Side-chain replacements in a nanobody designed against ThiS

The target was the thiamine biosynthesis protein ThiS from Leptospirillum.

Target sequence: MDPEIHLSIPHPERTLTVVNHQTGTTLHLKPVKTVQALLRVLGLTPETVLVIQEDALLCDDDPLDPERPVEVRPVISGGSRP

Starting nanobody, numbered sequentially along the chain: QVQLQESGGGLVQAGGSLRLSCAASGTTISIYNVGWYRQAPGKERELVAGIKRSGGTAYADSVKSRFTISRDNAKNTVYLQMNSLKPEDTAVYYCAAGGSGGRRNSYWGQGTQVTVSS

The predicted pose of the binder on its target:
């Protein structure tokens, strides 16, 4: 029996890396598996952002790969204001 | 089998305009998110503009207000209208389609060269 396996061998928590281009920040979040869940955690409205993973433009209901970085960019043409 | 074919590239003087086309065959383009990307020599490929399946659009800051992405479902084609072109817009431009039903970008065009002379 080796008590060190339980206490002294840390298992790093995996995090989802999110690059927010609106703020220029990188976040490390609890993993989520869908774009909708990510936006809920970030407090962002789906209409205001574009979500990108590995050159893919993800839809709000799409899954995402929590093992890969995700980028969030502001939507700048969603309004019709002059 | 899905194929994307870019066209409309070429040589243009600074301040000029070009309209790129991304024609799809083997599928209906409107079921995908579509992006225009560009890559200049020695640089990483970058997203220039995207159009979501739902119609929402976004642009890189470097092209905002000068470029417009649009889709014509009747022609099964996505466009990139590029106005007020600058030498730094010189690159190979690619379209890519994906993001329907949990798919990443699955299909890429071969690219079209855009060269902006000063």
């Amino acid at each position: 029996m080796d008590p060190e396996i339980h206490l002294s061998i840390p298992h790093p928590e995996r995090t989802l890396t999110v690059v927010n281009h609106q703020t220029g920040t990188t976040l490390h979040l609890k993993p989520v598996k869908t774009v909708q869940a990510l936006l809920r955690v970030l407090g962002l409205t789906p209409e205001t952002v574009l979500v990108i993973q590995e050159d893919a433009l993800l839809c709000d209901d799409d899954p995402l790969d929590p093992e890969r970085p995700v980028e969030v960019r502001p939507v700048i043409s969603g309004g019709s204001r002059p | 089998q899905v194929q994307l074919q870019e066209s409309g590239g070429g040589l243009v003087q600074a301040g000029g305009s070009l309209r790129l086309s991304c024609a799809a065959s083997g599928t209906t383009i409107s079921i995908y998110n579509v992006g225009w990307y560009r890559q200049a020599p020695g640089k990483e490929r970058e997203l220039v503009a995207g159009i979501k399946r739902s119609g929402g659009t976004a642009y890189a800051d470097s092209v905002k207000s000068r470029f417009t992405i649009s889709r014509d479902n009747a022609k099964n084609t996505v466009y990139l209208q590029m106005n007020s072109l600058k030498p730094e817009d010189t690159a190979v431009y690619y379209c890519a389609a994906g993001g329907s039903g949990g798919r990443r970008n699955s299909y890429w065009g071969q690219g079209t060269q855009v060269t902006v002379s000063s």

All structures and effects on binding were computed, and none has been tested experimentally.

Trial 1. The replacement G35M was made in CDR1, where glycine had only grazed the target's L57. In the model, it appeared to weaken binding, and the starting design remained the incumbent. No reliable pose emerged, so the methionine's contacts were unknown, although crowding near L57 was a possible cause.

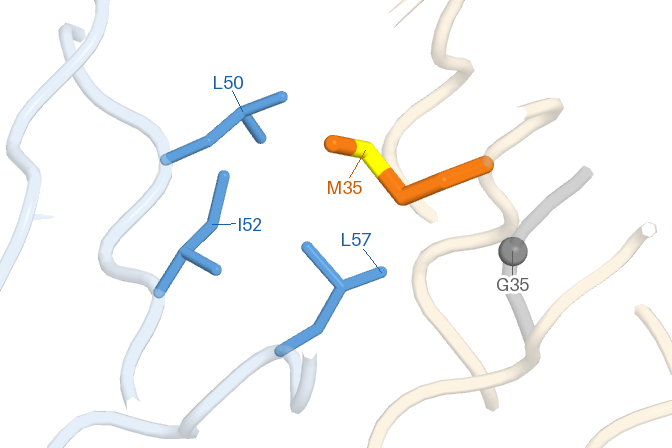
G35M near target L50, I52 and L57, with the old side chain gray, the new one orange and target residues blue. In every panel, a dashed line is a polar contact in that particular model; the discussion ignores those that don't recur across predictions.

Trial 2. N105F replaced a CDR3 asparagine that lay at the edge of the target's A56. The variant was predicted to bind about as well as the incumbent and was not kept. The phenylalanine found no stable partner, and the binder's K52 lost its salt bridge to target D60, apparently at little cost.

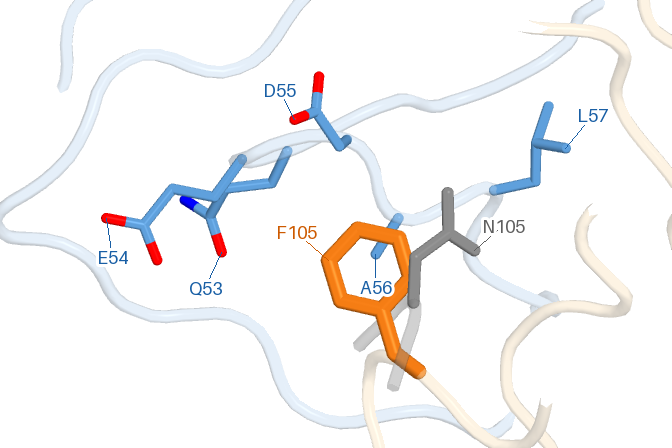
N105F with target Q53 through L57.

Trial 3. T57H replaced a CDR2 threonine that hydrogen-bonded to the target's S77. Predicted affinity was essentially unchanged, and the incumbent stood. The histidine packed against target I76 and formed a backbone-to-backbone hydrogen bond with it, which probably just compensated for the contact given up.

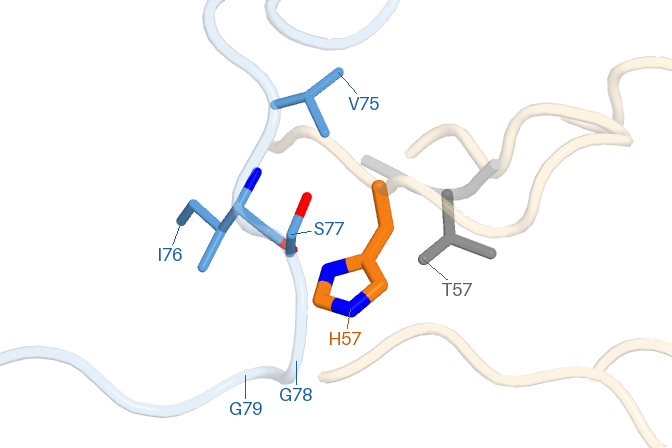
T57H with target V75 through G79.

Trial 4. N33H replaced a CDR1 asparagine that rested on the target's L57. Computationally, the variant bound more favorably and became the incumbent. The histidine reached target C59 as well as L57. Its flat ring probably covered this largely nonpolar patch more fully, outweighing the loss of the bridge from binder K52 to target D60.

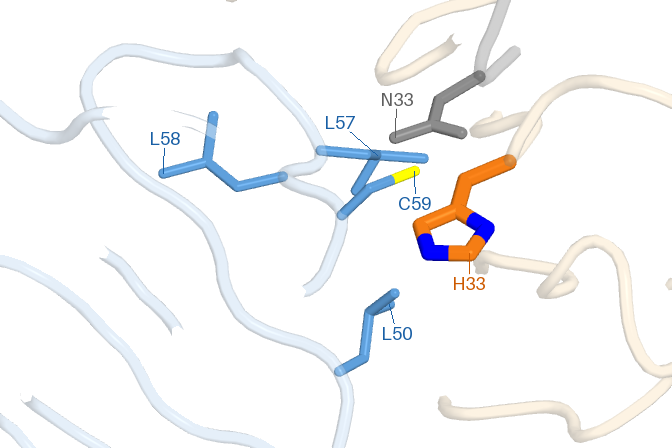
N33H with target L50, L57, L58 and C59.

Trial 5. A58G removed the methyl group with which this CDR2 residue packed against the target's L50. The variant likely ranked below the incumbent as a binder and was set aside. Glycine only brushed target L50 and P74, and packing between binder L47 and target L57 was among the other losses. Although binder K52 regained its salt bridge, the methyl group seemed to provide a fit that was hard to replace.

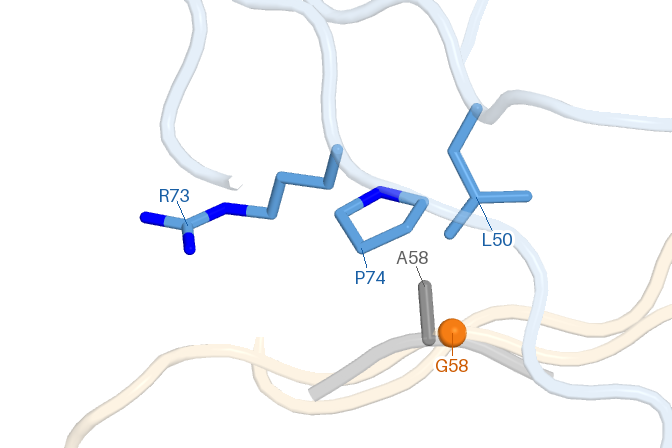
A58G with target L50, R73 and P74.

Trial 6. G56D introduced an acid into CDR2, where glycine had made glancing contact with the target's V75. The comparison predicted much weaker binding, and the incumbent was retained. Aspartate packed on V75, while the binder's R103 and R104 lost contacts with target D62 and P63. The loop may have needed glycine's backbone freedom, and a negative charge near target E47 may have added to the penalty.

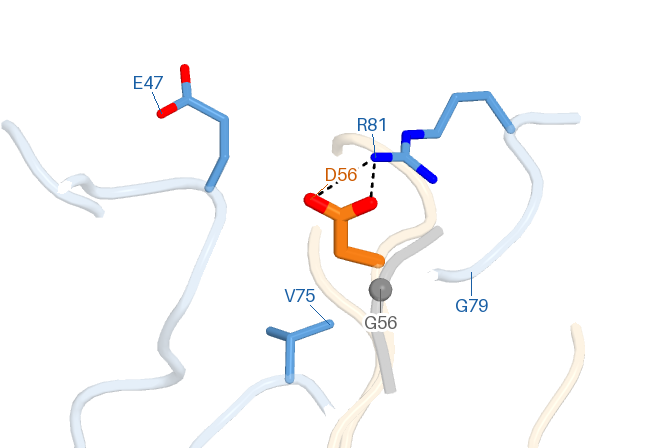
G56D with target E47, V75, G79 and R81.

Trial 7. R103W replaced a CDR3 arginine whose backbone hydrogen-bonded to the target's D62. The modeled binder appeared worse at binding and was not pursued. The pose shifted, with tryptophan lying against target Q53, E54 and R68. Salt bridges formed elsewhere, but CDR3 lost its backbone bonds to D62, and binder R104 approached the like-charged R68, which together plausibly outweighed the gains.

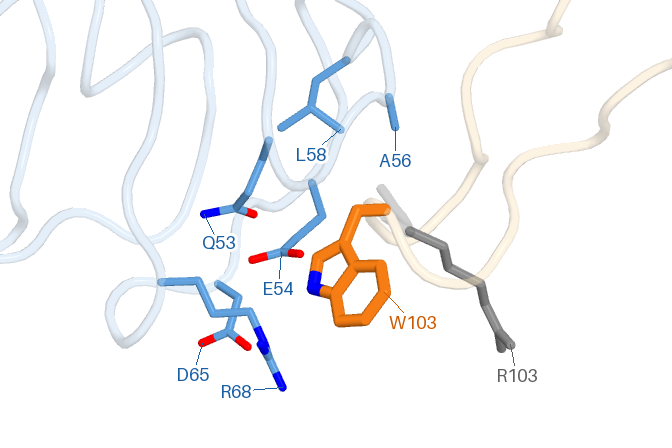
R103W with target Q53, E54, A56, L58, D65 and R68, the old binder overlaid on the new pose.

Trial 8. G102T replaced a CDR3 glycine that also made a backbone hydrogen bond to the target's D62. This variant was probably the stronger binder, and it became the incumbent. Threonine only skimmed target L58, D62 and P63, while binder R103 gave up its own bond to D62 and settled against target P63, L64 and D65. The threonine's contacts did not explain the gain, which may have come from a reshaped loop.

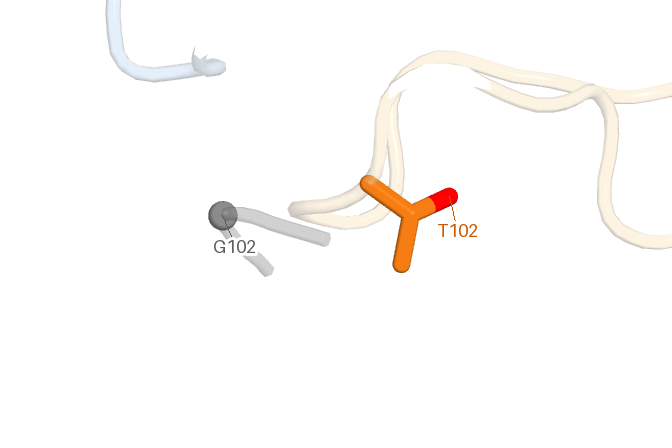
G102T, with the old binder overlaid on the new pose and no target residue close enough to draw.

Trial 9. R53Y replaced a CDR2 arginine that packed against the target's C59. Predicted affinity fell, so the incumbent stayed. Tyrosine scarcely reached C59, which binder S100 now contacted, and binder G99 lost a backbone hydrogen bond to target L57. A flexible, positive side chain probably suited this site beside the target's acidic D60 and D61 better than a rigid ring.

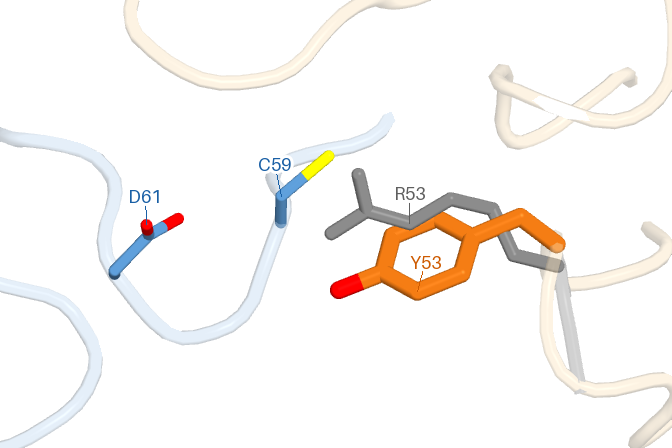
R53Y with target C59 and D61.

Trial 10. T57F replaced the CDR2 threonine, which in this incumbent hydrogen-bonded to the backbone of target I76 through both its main chain and its side chain. Computationally, the variant bound far less favorably and was dropped. Phenylalanine kept the main-chain bond and packed on target I76 and G79, but the bond from binder G99 to target L57 disappeared. Since histidine had been tolerated in an earlier background, the loss of side-chain polarity seemed a likelier cause than the ring itself.

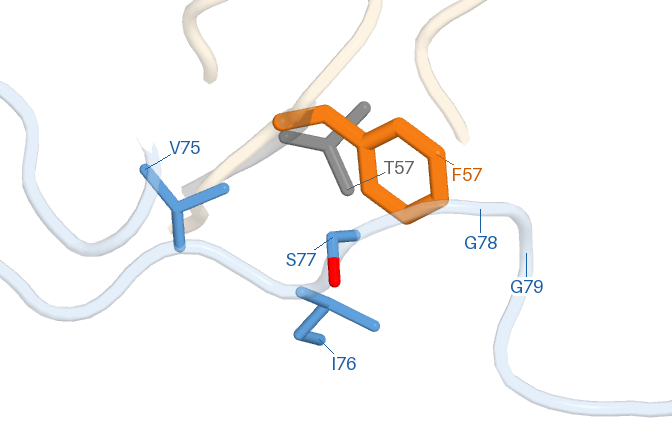
T57F with target V75 through G79.

Trial 11. G98F placed an aromatic ring in CDR3, where glycine had lightly contacted the target's L57. The variant likely ranked above the incumbent as a binder and took its place. Phenylalanine lay across target D55, A56 and L57. Filling this space probably buried enough nonpolar surface to offset the loss of binder G99's backbone bond and some of binder R103's packing.

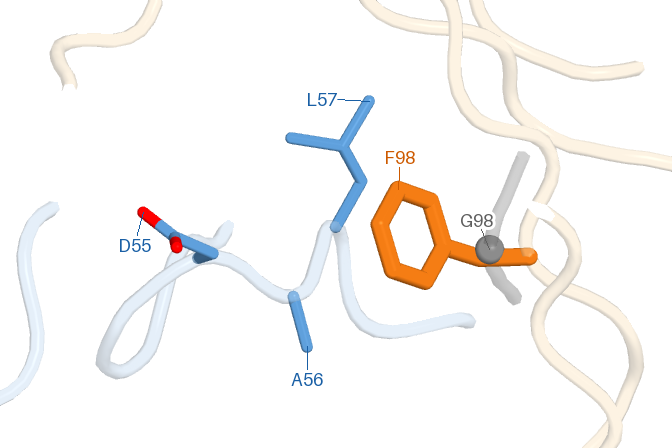
G98F with target D55, A56 and L57.

Trial 12. A58W enlarged the CDR2 alanine that sat against the target's L50. The comparison predicted poorer binding, and alanine was retained. Tryptophan contacted target L50 and R73, but the binder's L47, Y59 and W108 lost contacts with target I52, R73 and D55, respectively. Taken with the glycine result, this suggested a space suited to a small side chain, where bulk displaced other parts of the interface.

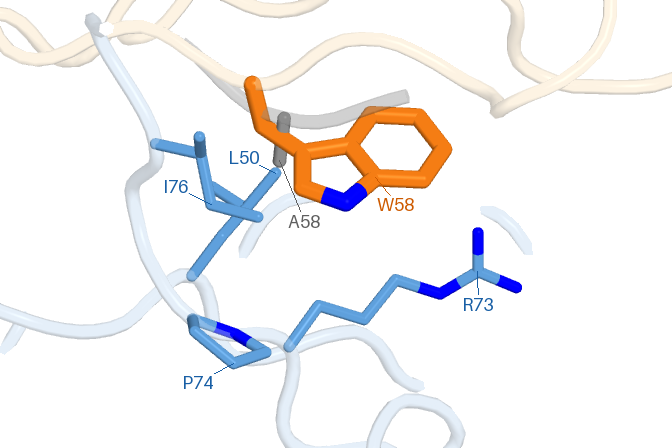
A58W with target L50, R73, P74 and I76.

Trial 13. G99R replaced a CDR3 glycine in marginal contact with the target's C59 and D62. In the model, binding appeared neither better nor worse, and the incumbent stood. Arginine remained just as peripheral and formed no salt bridge, so it probably contributed little, while binder R53 slipped off C59.

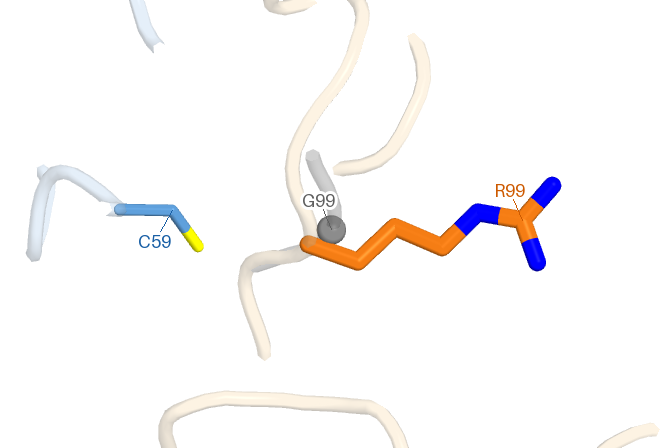
G99R with target C59.

Trial 14. F98R replaced the CDR3 phenylalanine that covered the target's D55, A56 and L57. The variant was probably the weaker binder and was not kept. The new arginine and binder R104 both formed salt bridges with target D62, but the ring's packing was gone. Surface ion pairs, which compete with water, seemed a poor substitute for that coverage.

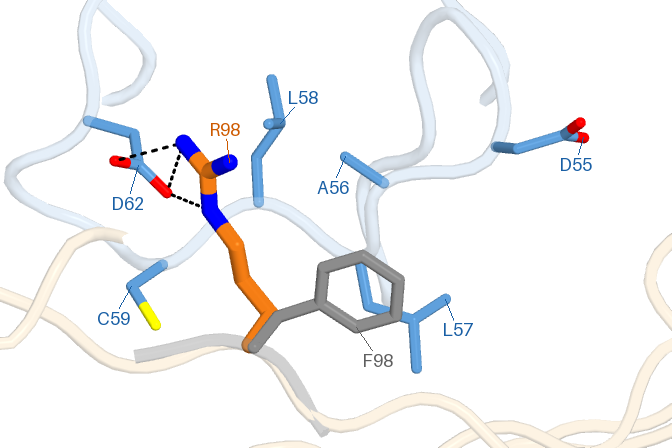
F98R with target D55 through C59 and D62.

Trial 15. S100R replaced a CDR3 serine that hydrogen-bonded to the target's D61. Predicted affinity held level, leaving the incumbent in place. Arginine formed a salt bridge with the same aspartate, and the exchange of one polar contact for another was presumably about even.

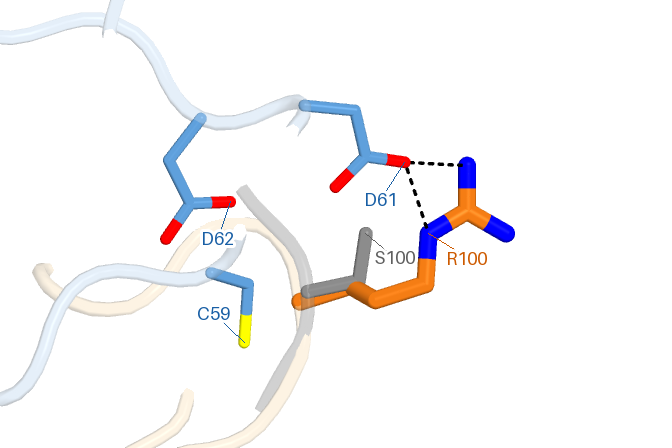
S100R with target C59, D61 and D62.

Trial 16. G56L put a nonpolar side chain on the CDR2 glycine bordering the target's V75. Computationally, the variant bound less favorably and was set aside. Leucine packed on target E47 and V75, so the contacts alone did not explain the decline. That aspartate had also been unfavorable suggested a loop conformation dependent on glycine.

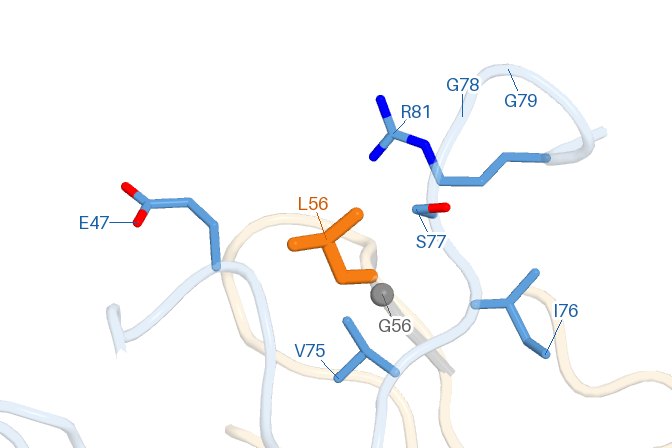
G56L with target E47, V75 through G79, and R81.

Trial 17. G55N replaced a CDR2 glycine at the fringe of the target's G79. The variant likely ranked alongside the incumbent as a binder and was not adopted. Asparagine only grazed target S77, consistent with a position that contributed little to the interface.

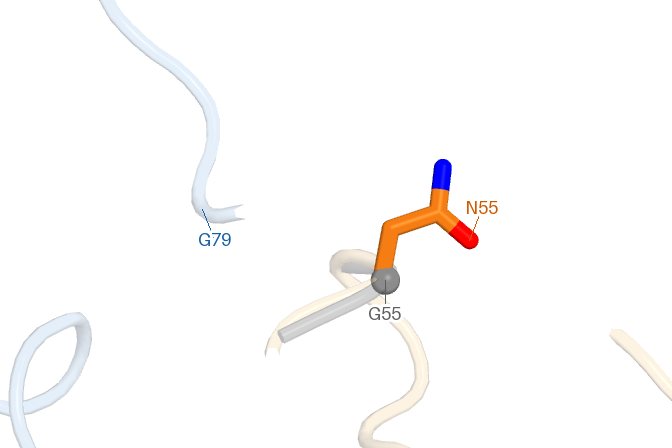
G55N with target G79.

The best design overall was that of trial 11, carrying N33H, G102T and G98F. It had a confidently modeled interface and was predicted to bind far better than the starting nanobody.

Final sequence: QVQLQESGGGLVQAGGSLRLSCAASGTTISIYHVGWYRQAPGKERELVAGIKRSGGTAYADSVKSRFTISRDNAKNTVYLQMNSLKPEDTAVYYCAAFGSGTRRNSYWGQGTQVTVSS

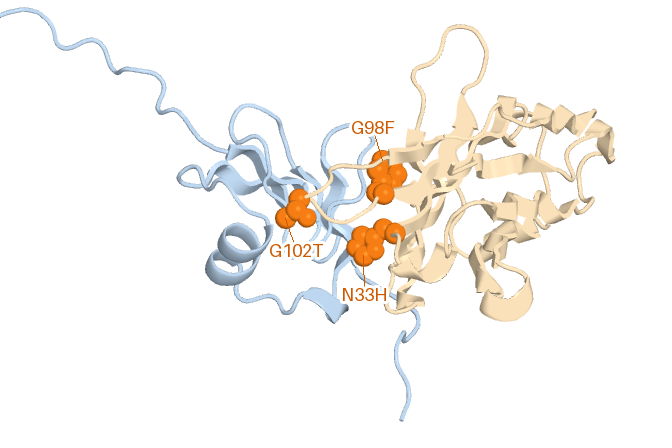
The final complex, with the target pale blue, the binder pale orange and the side chains that differ from the start as orange spheres.

The predictions favored a binder that covered the target's D55 to C59 stretch, particularly L57, with rings: histidine at binder position 33 and phenylalanine at 98. Framework residues, which were not varied, supported this core, with binder L47 on target I52 and L57, and binder Y37, R45 and W108 around target D55. Along target L50 and I76, the models favored a small alanine at binder position 58 and a polar residue at 57, beside binder Y59. At the target's acidic D60 to D62 loop, they favored arginine over tyrosine at 53 and accepted serine or arginine at 100. Threonine was preferred to glycine at 102, probably for an indirect reason.

The predictions argued against replacing the binder's glycines at 35 and 56, introducing phenylalanine at 57 or tryptophan at 58 or 103, and trading the ring at 98 for a charge. Although the target's surface was acidic, none of the added arginines improved predicted binding.